Computed effects of sequence replacements in an antibody Fv against a flagella cluster protein

The site considered here poses a mixed chemical problem. Leucine, valine, alanine and proline residues form an apolar surface, but several glutamates lie among and beside them. A binder therefore has to cover the greasy part closely while coping with negative charge at its edges. The target is the flagella cluster protein from Halorientalis, possibly a single domain of it. All structures and outcomes described below were computed by a model, not measured, and whether any design really binds is unknown.

Target sequence: MEGYDELVSSLTPRQESDSVTIHQNTVGLACPACEEPFDNLIVCKDEYNSLELDFAMDLCTATHDGNPLLFTHKH

Starting antibody, VH and VL: VH: QVQLVQSGAEVKKPGSSVKVSCKASGGLFKFHPFSWVRQAPGQGLEWMGGIRVRRGTANYAQKFQGRVTITADESTSTAYMELSSLRSEDTAVYYCARLVMPGRRLMSMDVWGQGTMVTVSS VL: QSVLTQPPSVSGAPGQRVTISCTGGNSNIGGDYVNHWYQQLPGAAPKLLIYGNDDRPSGVPDRFSGSQSGTSASLAITGLQADDEADYYCQSGDNDPFRLFFGGGTQLTVL

Here is the predicted structure of the unmutated complex.
């Protein structure tokens, strides 16, 4: 994804594990996929990844260097 | 530190067009919408329109529909506003502003350009 | 006529508290919409003062505060200073369709 390093460096890291990292959009950036507000970027680092979502949300997807990127939106 | 630097003042004749530029520094240009806002002498702020940079999708206030064109160039981190068929009442300071979007209906203008004076006189 | 209504002017003495109102309608604006406030010092570009009804950007003193009730928003300034003499604008709008609106502005005079 173009501009990935710039985007990630602007977000607030909230969680990091071997399989995922979660960055919060504390600066109010527009989603790179839909240009609507988004809450978090989830970077998936494994061949397949498992996520526990606490509530209903809308997702936009992208990829960077083969890693799935998930942008979470309020439903 | 993010900064918006606008093109210099212009003097125009009625019926002509003006194109004002707004160069963003500090990165993240493609991750923000941008607005154009004008202020006639002694008057309030008036929203003209805005653009979503990556899709290049512009929206305009009804008053300016058909006369204004808002564009963005990601490669130069520059937004543009062109106003055509100029009249004396278009004499104003024209501002660009960067938007932040923490949520729906929460768009605010967190960084403003210095303004560009456009004078329309015969 | 502005969709958001502000008083044209307000005044206060140094050290006092002033409030500036911004009123919209539920069927037009003001219901689910939040308000943002901008300060415009003489000869300067506007500056974001309050966003999301009541949040302050870094560098804005806590003597500036915002609130919202019903179709009205309010900006309060306590400990009024000569440097607070400026024009103040409320703003709301939508991201879809992308459309923003300002109040008519309020001129604050510090006497």
């Amino acid at each position: 994804m173009e501009g990935y390093d710039e985007l990630v460096s602007s977000l607030t890291p909230r969680q990091e594990s071997d399989s995922v990292t979660i960055h919060q959009n504390t600066v109010g950036l527009a989603c790179p996929a839909c240009e609507e507000p988004f809450d978090n970027l989830i970077v998936c680092k494994d061949e397949y990844n498992s996520l526990e979502l606490d509530f209903a949300m809308d997702l936009c997807t992208a990829t960077h260097d083969g890693n799935p990127l998930l942008f979470t939106h309020k439903h | 530190q993010v900064q918006l630097v606008q093109s210099g003042a212009e003097v125009k004749k009625p019926g002509s067009s003006v194109k004002v530029s707004c160069k963003a520094s500090g990165g993240l240009f493609k991750f923000h919408p941008f607005s154009w806002v004008r202020q006639a002498p002694g008057q309030g702020l008036e929203w003209m329109g805005g653009i979503r940079v990556r899709r290049g999708t512009a929206n305009y206030a009804q008053k300016f529909q058909g006369r204004v064109t808002i564009t963005a160039d990601e490669s130069t981190s520059t937004a543009y506003m062109e106003l055509s068929s100029l009249r004396s009442e278009d004499t104003a300071v024209y501002y660009c502003a960067r938007l932040v979007m923490p949520g729906r209906r929460l768009m605010s203008m967190d960084v403003w350009g210095q303004g560009t004076m456009v004078t329309v006189s015969s | 006529q502005s969709v958001l209504t502000q008083p044209p002017s307000v005044s206060g003495a140094p050290g006092q508290r002033v409030t500036i109102s911004c009123t919209g309608g539920n069927s037009n604006i003001g219901g689910d919409y939040v308000n943002h406030w901008y300060q415009q010092l003489p000869g300067a570009a506007p500056k974001l003062l309050i966003y999301g009804n009541d949040d302050r950007p870094s560098g804005v003193p806590d003597r500036f505060s915002g609130s919202q009730s019903g179709t009205s928003a309010s900006l309060a300034i306590t400990g009024l200073q000569a440097d607070d003499e400026a024009d103040y604008y409320c703003q709301s709008g939508d991201n879809d369709p992308f459309r923003l609106f300002f109040g008519g502005g309020t001129q604050l005079t510090v006497l």

Antibody residues are numbered sequentially along each chain. Each design was built on the running best, which at first was the starting antibody. In that model VH made most of the contacts, through all three of its CDRs, and VL contributed through CDR-L3 near target Glu36.

Design 1. The replacement was VH p.Pro102Tyr, in CDR-H3. Pro102 made only slight contact with target Gly28 and Pro37. The sequence containing p.Pro102Tyr was predicted to bind the target more tightly, and it became the running best. In the model Tyr102 lay against target Val27 and Gly28. Either this added contact or simply the removal of proline may account for the gain.

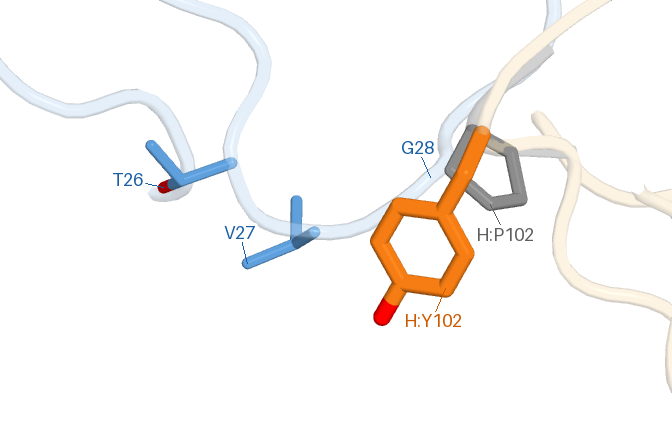
Close-up of VH p.Pro102Tyr near target Thr26, Val27 and Gly28, with the old side chain in gray, the new one in orange and the target's residues in blue. Each close-up shows one of several predicted models, with close polar atoms joined by dashes; the text follows the consensus of the predictions, so the two can differ.

Design 2. Three replacements were made together: VH p.Phe31His and p.Pro33Val, both in CDR-H1, and VL p.Asp96Ser, in CDR-L3. Phe31 packed against target Gly3, Leu7, Leu29 and Pro32 and shared a backbone-to-backbone hydrogen bond with Ala30. Pro33 grazed Ala30, and VL Asp96 sat near Glu36, a residue of the same charge. The triple variant was compared with the running best, and its predicted binding was judged far worse; the running best stood. The model gave no reliable placement, so new contacts could not be read. Histidine is more polar than phenylalanine and may have suited the apolar surroundings poorly, but the three effects were not separated.

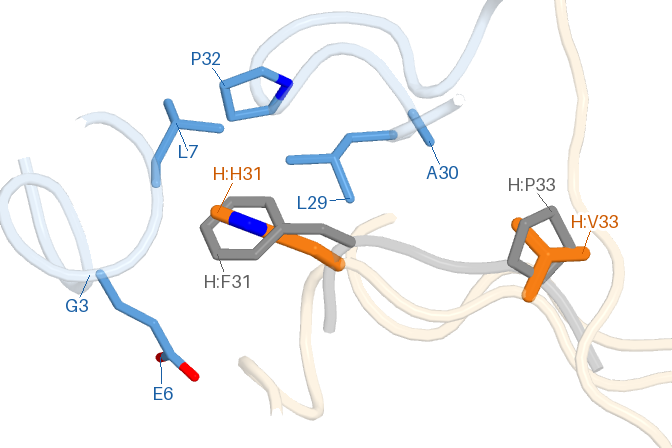
Close-up of VH p.Phe31His and p.Pro33Val, laid onto the earlier design's pose, near target Gly3, Leu7, Leu29, Ala30 and Pro32.

Design 3. The replacement was VH p.His32Tyr, in CDR-H1, where His32 packed on target Leu29. With p.His32Tyr in the sequence, affinity was expected to be lower, and the running best was kept. Tyr32 still packed on Leu29, and its side chain gained a hydrogen bond to the backbone of Val27. These contacts do not explain the loss.

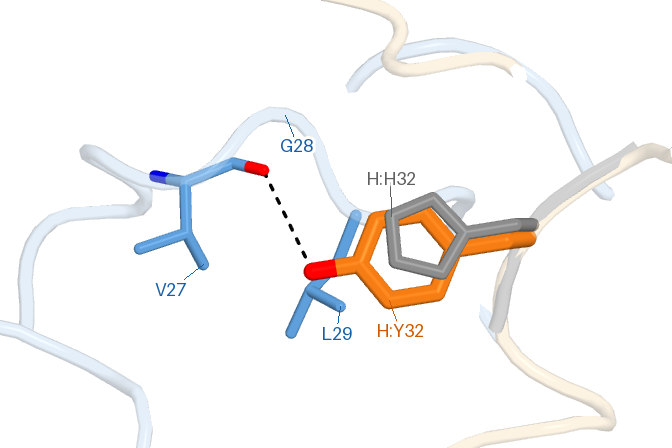
Close-up of VH p.His32Tyr near target Val27, Gly28 and Leu29.

Design 4. The replacement was VH p.Met101Ile, in CDR-H3. Met101 packed on target Ala30, Glu36 and Pro37, and its backbone hydrogen-bonded to the backbone of Gly28. The predicted effect of p.Met101Ile on affinity was detrimental, and the running best did not change. Ile101 kept the backbone bond and the Pro37 contact but lost those with Ala30 and Glu36. The likely reason is that isoleucine's shorter, branched side chain covered less of the target.

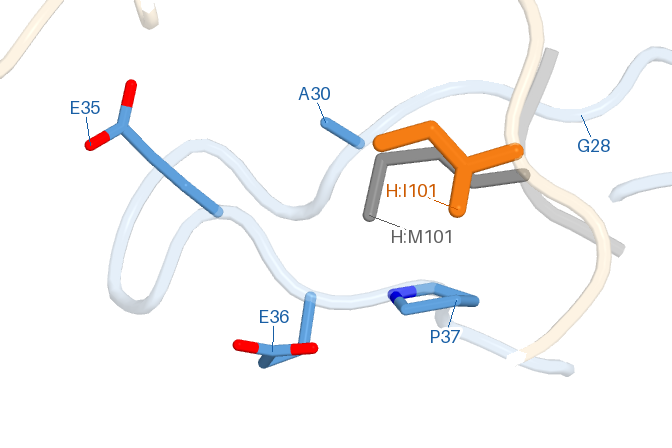
Close-up of VH p.Met101Ile near target Gly28, Ala30, Glu35, Glu36 and Pro37.

Design 5. Two VH replacements were combined: p.Phe31Met, in CDR-H1, and p.Arg54Ala, in CDR-H2. Phe31 held the apolar contacts and backbone bond described for design 2. Arg54 packed on target Pro32 and Glu35, its side chain hydrogen-bonded to the backbone of Pro32, and its own backbone hydrogen-bonded to Glu35. The target bound by this double variant was modelled as associating far less readily than with the running best, which was retained. No trustworthy pose was available to show new contacts. Methionine lacks an aromatic ring and alanine lacks arginine's reach and charge; either loss could have mattered.

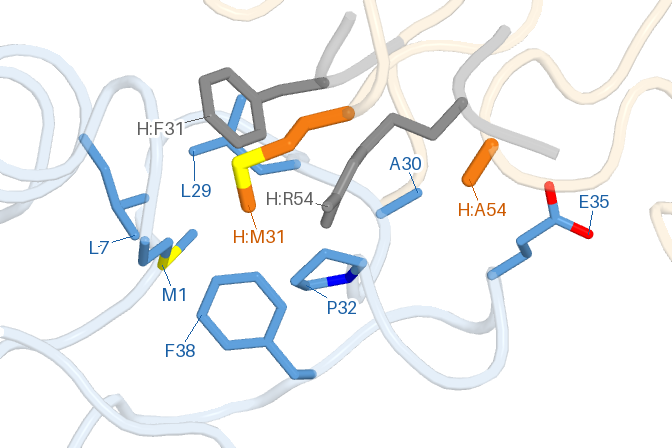
Close-up of VH p.Phe31Met and p.Arg54Ala near target Leu7, Leu29, Ala30, Pro32 and Glu35.

Design 6. VH p.Phe31Tyr was paired with VL p.Asp96Ser. Phe31 filled its apolar site as before, and VL Asp96 lay near target Glu36. The sequence containing both replacements was predicted to bind the target much more loosely, so neither was carried forward. The modelled position was again too uncertain to read. Tyrosine keeps the ring but adds a polar hydroxyl group, which may have been unwelcome among apolar residues, although the VL replacement could also have contributed.

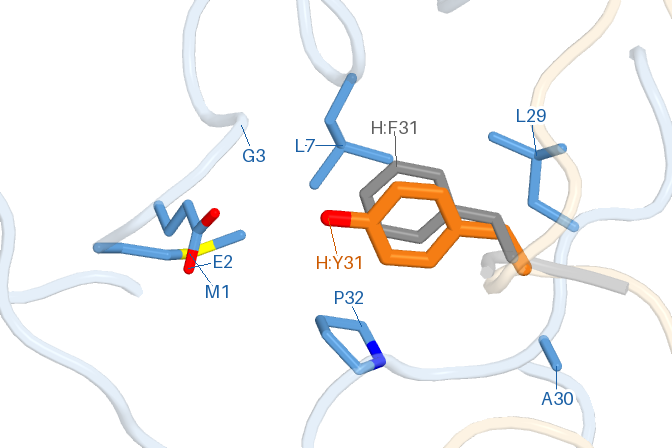
Close-up of VH p.Phe31Tyr near target Gly3, Leu7, Leu29, Ala30 and Pro32.

Design 7. Two VH replacements were combined: p.Arg54Tyr, in CDR-H2, and p.Val100Ala, in CDR-H3. Arg54 made the contacts with target Pro32 and Glu35 given under design 5, while Val100 lightly touched Val27 and Gly28. The double variant was compared with the running best, and its predicted binding was judged worse; the running best remained. Tyr54 still packed on Pro32 and Glu35 and kept its backbone bond to Glu35, but the side-chain bond to Pro32 was gone. Ala100 only grazed Gly28. Nearby, VH Val53 lost its backbone bond to Glu35, while VH Leu28 gained packing on Leu29. The lost hydrogen bonds may have contributed, but the pair was not separated.

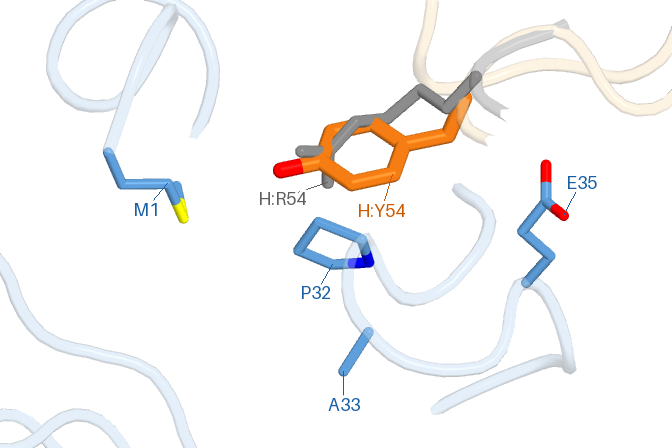
Close-up of VH p.Arg54Tyr near target Met1, Pro32, Ala33 and Glu35.

Design 8. The replacement was VH p.Arg52Phe, in CDR-H2. Arg52 packed on target Glu35 and formed a salt bridge with Glu36. With p.Arg52Phe in the sequence, affinity was expected to be about unchanged, and the replacement was not adopted. Phe52 still packed on Glu35 but could not form the salt bridge, while VH Leu28 gained contact with Leu29. The charge pair probably contributed little on balance, or its loss was offset.

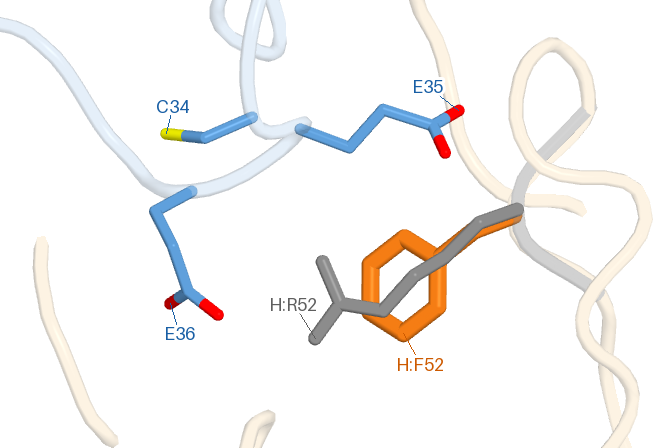
Close-up of VH p.Arg52Phe near target Cys34, Glu35 and Glu36.

Design 9. VH p.Phe31Tyr and p.Arg54Pro were introduced together. Phe31 packed among target Gly3, Leu7, Leu29 and Pro32, and Arg54 met Pro32 and Glu35 through packing and hydrogen bonds. The predicted effect on affinity of the pair was strongly detrimental, and the running best was left as it was. The model did not settle on a dependable pose. Proline has neither the charge nor the length of arginine, and tyrosine brought its hydroxyl group to the apolar site; the result does not show which mattered more.

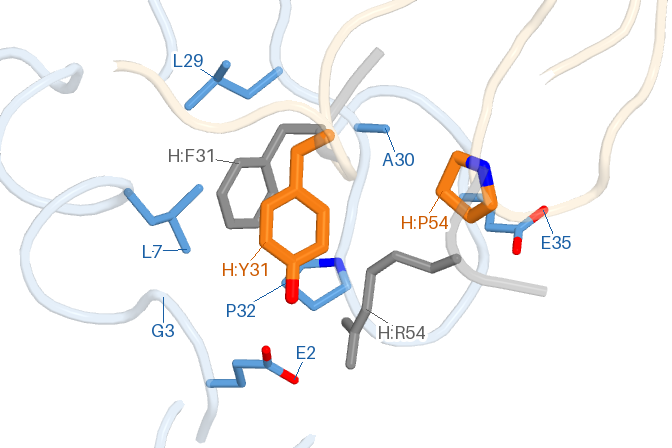
Close-up of VH p.Phe31Tyr and p.Arg54Pro near target Gly3, Leu7, Leu29, Ala30, Pro32 and Glu35.

Design 10. Three VH replacements were made at once: p.Gly27Asp in CDR-H1, p.Arg52Ile in CDR-H2 and p.Tyr102Arg in CDR-H3. Gly27 lightly touched target Glu6, Arg52 packed on Glu35 and paired with Glu36, and Tyr102 packed on Val27 and Gly28. The target bound by this triple variant was modelled as associating far less readily than with the running best, and none of the three was kept. New contacts could not be assigned with confidence. Aspartate near Glu6 would place like charges together, a plausible but unisolated cause.

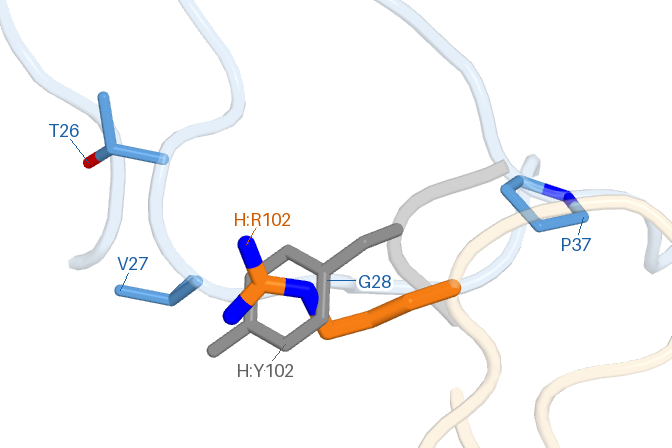
Close-up of VH p.Tyr102Arg near target Thr26, Val27, Gly28 and Pro37.

Design 11. The replacement was VH p.Tyr102Asn, at the CDR-H3 position where Tyr102 packed on target Val27 and Gly28. The sequence containing p.Tyr102Asn was predicted to bind the target with about the same tightness, and Tyr102 was retained. Asn102 made only marginal contact with Gly28. The ring's packing was therefore probably not essential, which leaves the absence of proline as a possible source of the gain in design 1.

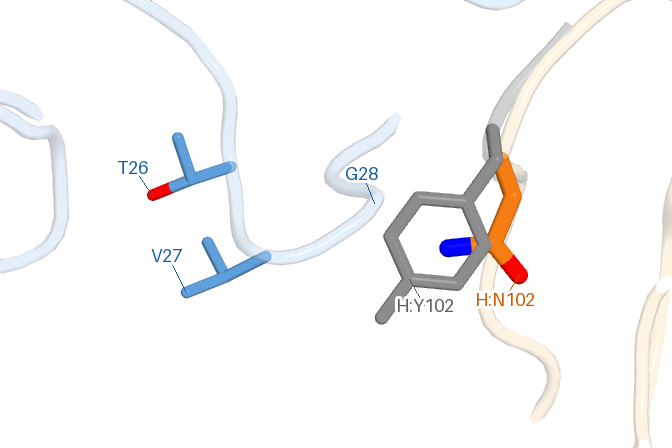
Close-up of VH p.Tyr102Asn near target Thr26, Val27 and Gly28.

Design 12. The replacement was VH p.His32Val, in CDR-H1, where His32 packed on target Leu29. The p.His32Val variant was compared with the running best, and its predicted binding was judged far worse; His32 stayed. The placement was too doubtful to list contacts. Valine is smaller and has no ring, and the milder loss with tyrosine in design 3 suggests that an aromatic side chain was preferred here.

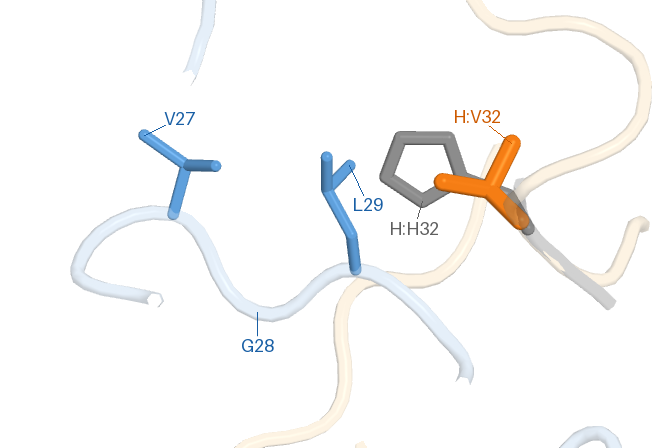
Close-up of VH p.His32Val near target Val27, Gly28 and Leu29.

Design 13. Two VH replacements were combined: p.Lys30Leu, in CDR-H1, and p.Arg104Pro, in CDR-H3. The side chain of Lys30 hydrogen-bonded to the backbone of target Glu2, and Arg104 made faint contact with Pro37. With both replacements in the sequence, affinity was expected to be higher, and both were carried forward into a new running best. Leu30 packed on Glu2, and Pro104 touched Pro37 as faintly as before. VH Leu28 gained packing on Leu29, but Arg54 lost its side-chain bond to Pro32, and framework residue VH Glu74 came near Glu2, a like charge. This mixed balance does not clearly explain the gain, nor was it divided between the two replacements.

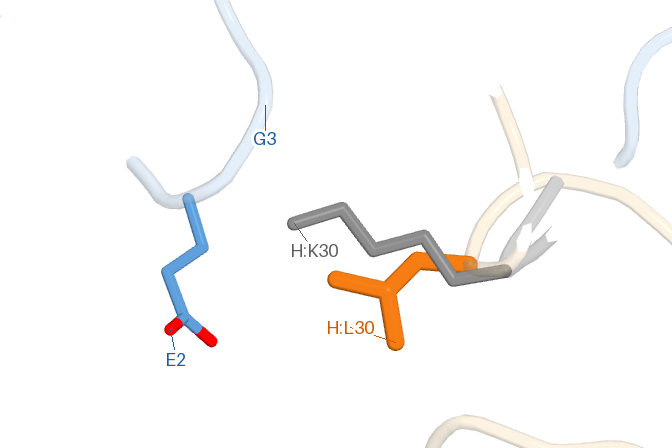
Close-up of VH p.Lys30Leu near target Glu2 and Gly3.

Design 14. Three replacements were combined: VH p.Leu28Thr in CDR-H1, VH p.Met107Arg in CDR-H3 and VL p.Asn28Phe in CDR-L1. Leu28 packed on target Glu6, Ser10 and Leu29, and its backbone hydrogen-bonded to Glu6. Met107 and VL Asn28 had no steady target contact. The predicted effect on affinity of the three together was strongly detrimental, and the running best was unchanged. Thr28 kept only its packing on Glu6, Arg107 formed a salt bridge with Glu36, and VL Phe28 still made no steady contact. The smaller, more polar threonine probably lost useful apolar cover, though the other replacements may also have done harm.

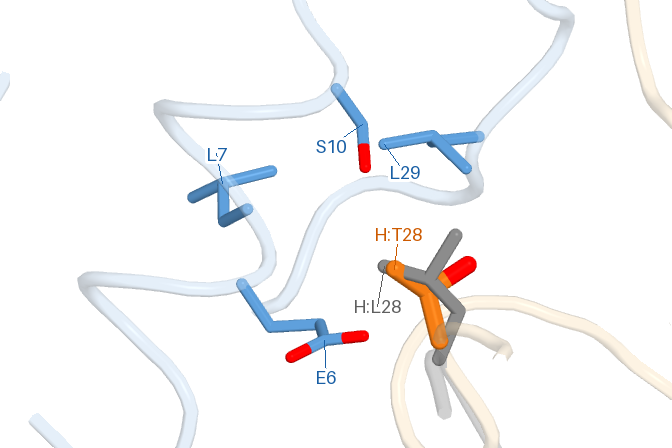
Close-up of VH p.Leu28Thr near target Glu6, Leu7, Ser10 and Leu29.

Design 15. Three VH replacements were combined: p.His32Tyr in CDR-H1, with p.Arg52Phe and p.Arg54Tyr in CDR-H2. His32 packed on target Leu29. Arg52 packed on Glu35 and paired with Glu36. Arg54 packed on Pro32 and Glu35, with a backbone bond to Glu35. The target bound by this triple variant was modelled as associating more readily than with the running best, and all three replacements were adopted. Tyr32 kept Leu29 and bonded through its side chain to the backbone of Val27. Phe52 packed on Ala30 and Glu35. Tyr54 packed on Glu2 and Pro32, its side chain bonding to the backbone of Glu2. VH Pro33 now packed on Ala30, and VH Thr57 packed on and hydrogen-bonded to Glu35, while Leu28, Val53 and Arg55 each lost a contact. The three aromatic side chains probably suited the apolar surface better as a group than their separate trials suggested.

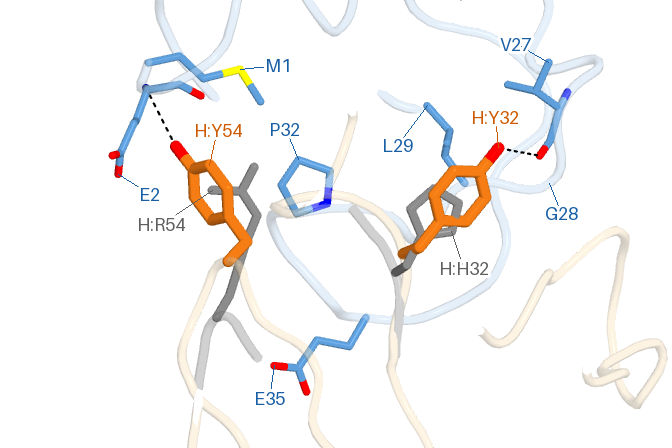
Close-up of VH p.Arg54Tyr and p.His32Tyr near target Glu2, Val27, Gly28, Leu29, Pro32 and Glu35.

Design 15 was the overall best, and was predicted to bind far better than the starting antibody.

Sequence of the best design, VH and VL: VH: QVQLVQSGAEVKKPGSSVKVSCKASGGLFLFYPFSWVRQAPGQGLEWMGGIFVYRGTANYAQKFQGRVTITADESTSTAYMELSSLRSEDTAVYYCARLVMYGPRLMSMDVWGQGTMVTVSS VL: QSVLTQPPSVSGAPGQRVTISCTGGNSNIGGDYVNHWYQQLPGAAPKLLIYGNDDRPSGVPDRFSGSQSGTSASLAITGLQADDEADYYCQSGDNDPFRLFFGGGTQLTVL

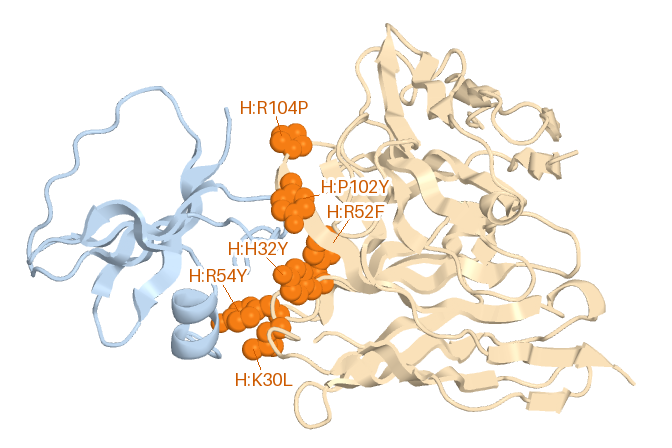
The whole final complex, with the target in pale blue, the binder in pale orange and the side chains that differ from the start as orange spheres.

Taken together, the predictions favor a binder that meets this target mainly with apolar and aromatic VH side chains. Phenylalanine is the safest choice at VH 31, among target Gly3, Leu7, Leu29 and Pro32: histidine, methionine and tyrosine all appeared in much weaker designs, though always with other replacements. Position 32 favors an aromatic residue over valine; tyrosine lost alone but belonged to the best combination. Leucine is favored at 28 and, less certainly, at 30, and methionine is preferred to isoleucine at 101. At 102, tyrosine and asparagine were predicted to be equivalent, and tyrosine better than proline.

In CDR-H2, phenylalanine at 52 was neutral alone, and tyrosine at 54 succeeded only alongside it and Tyr32, so these aromatics are best treated as a set. Around the glutamates, polar partners have a place: VH Thr57 and VL Asn95 hydrogen-bonded to Glu35 and Glu36 in the final model, and the side chain of VH Arg55 bonded to the backbone of Ala33 while packing on Glu35. A salt bridge to Glu36 was not enough by itself, since losing Arg52 cost little and gaining Arg107 did not rescue its design. Added negative charge near Glu2, Glu6 or Glu36 is best avoided on general grounds, although no design tested that alone.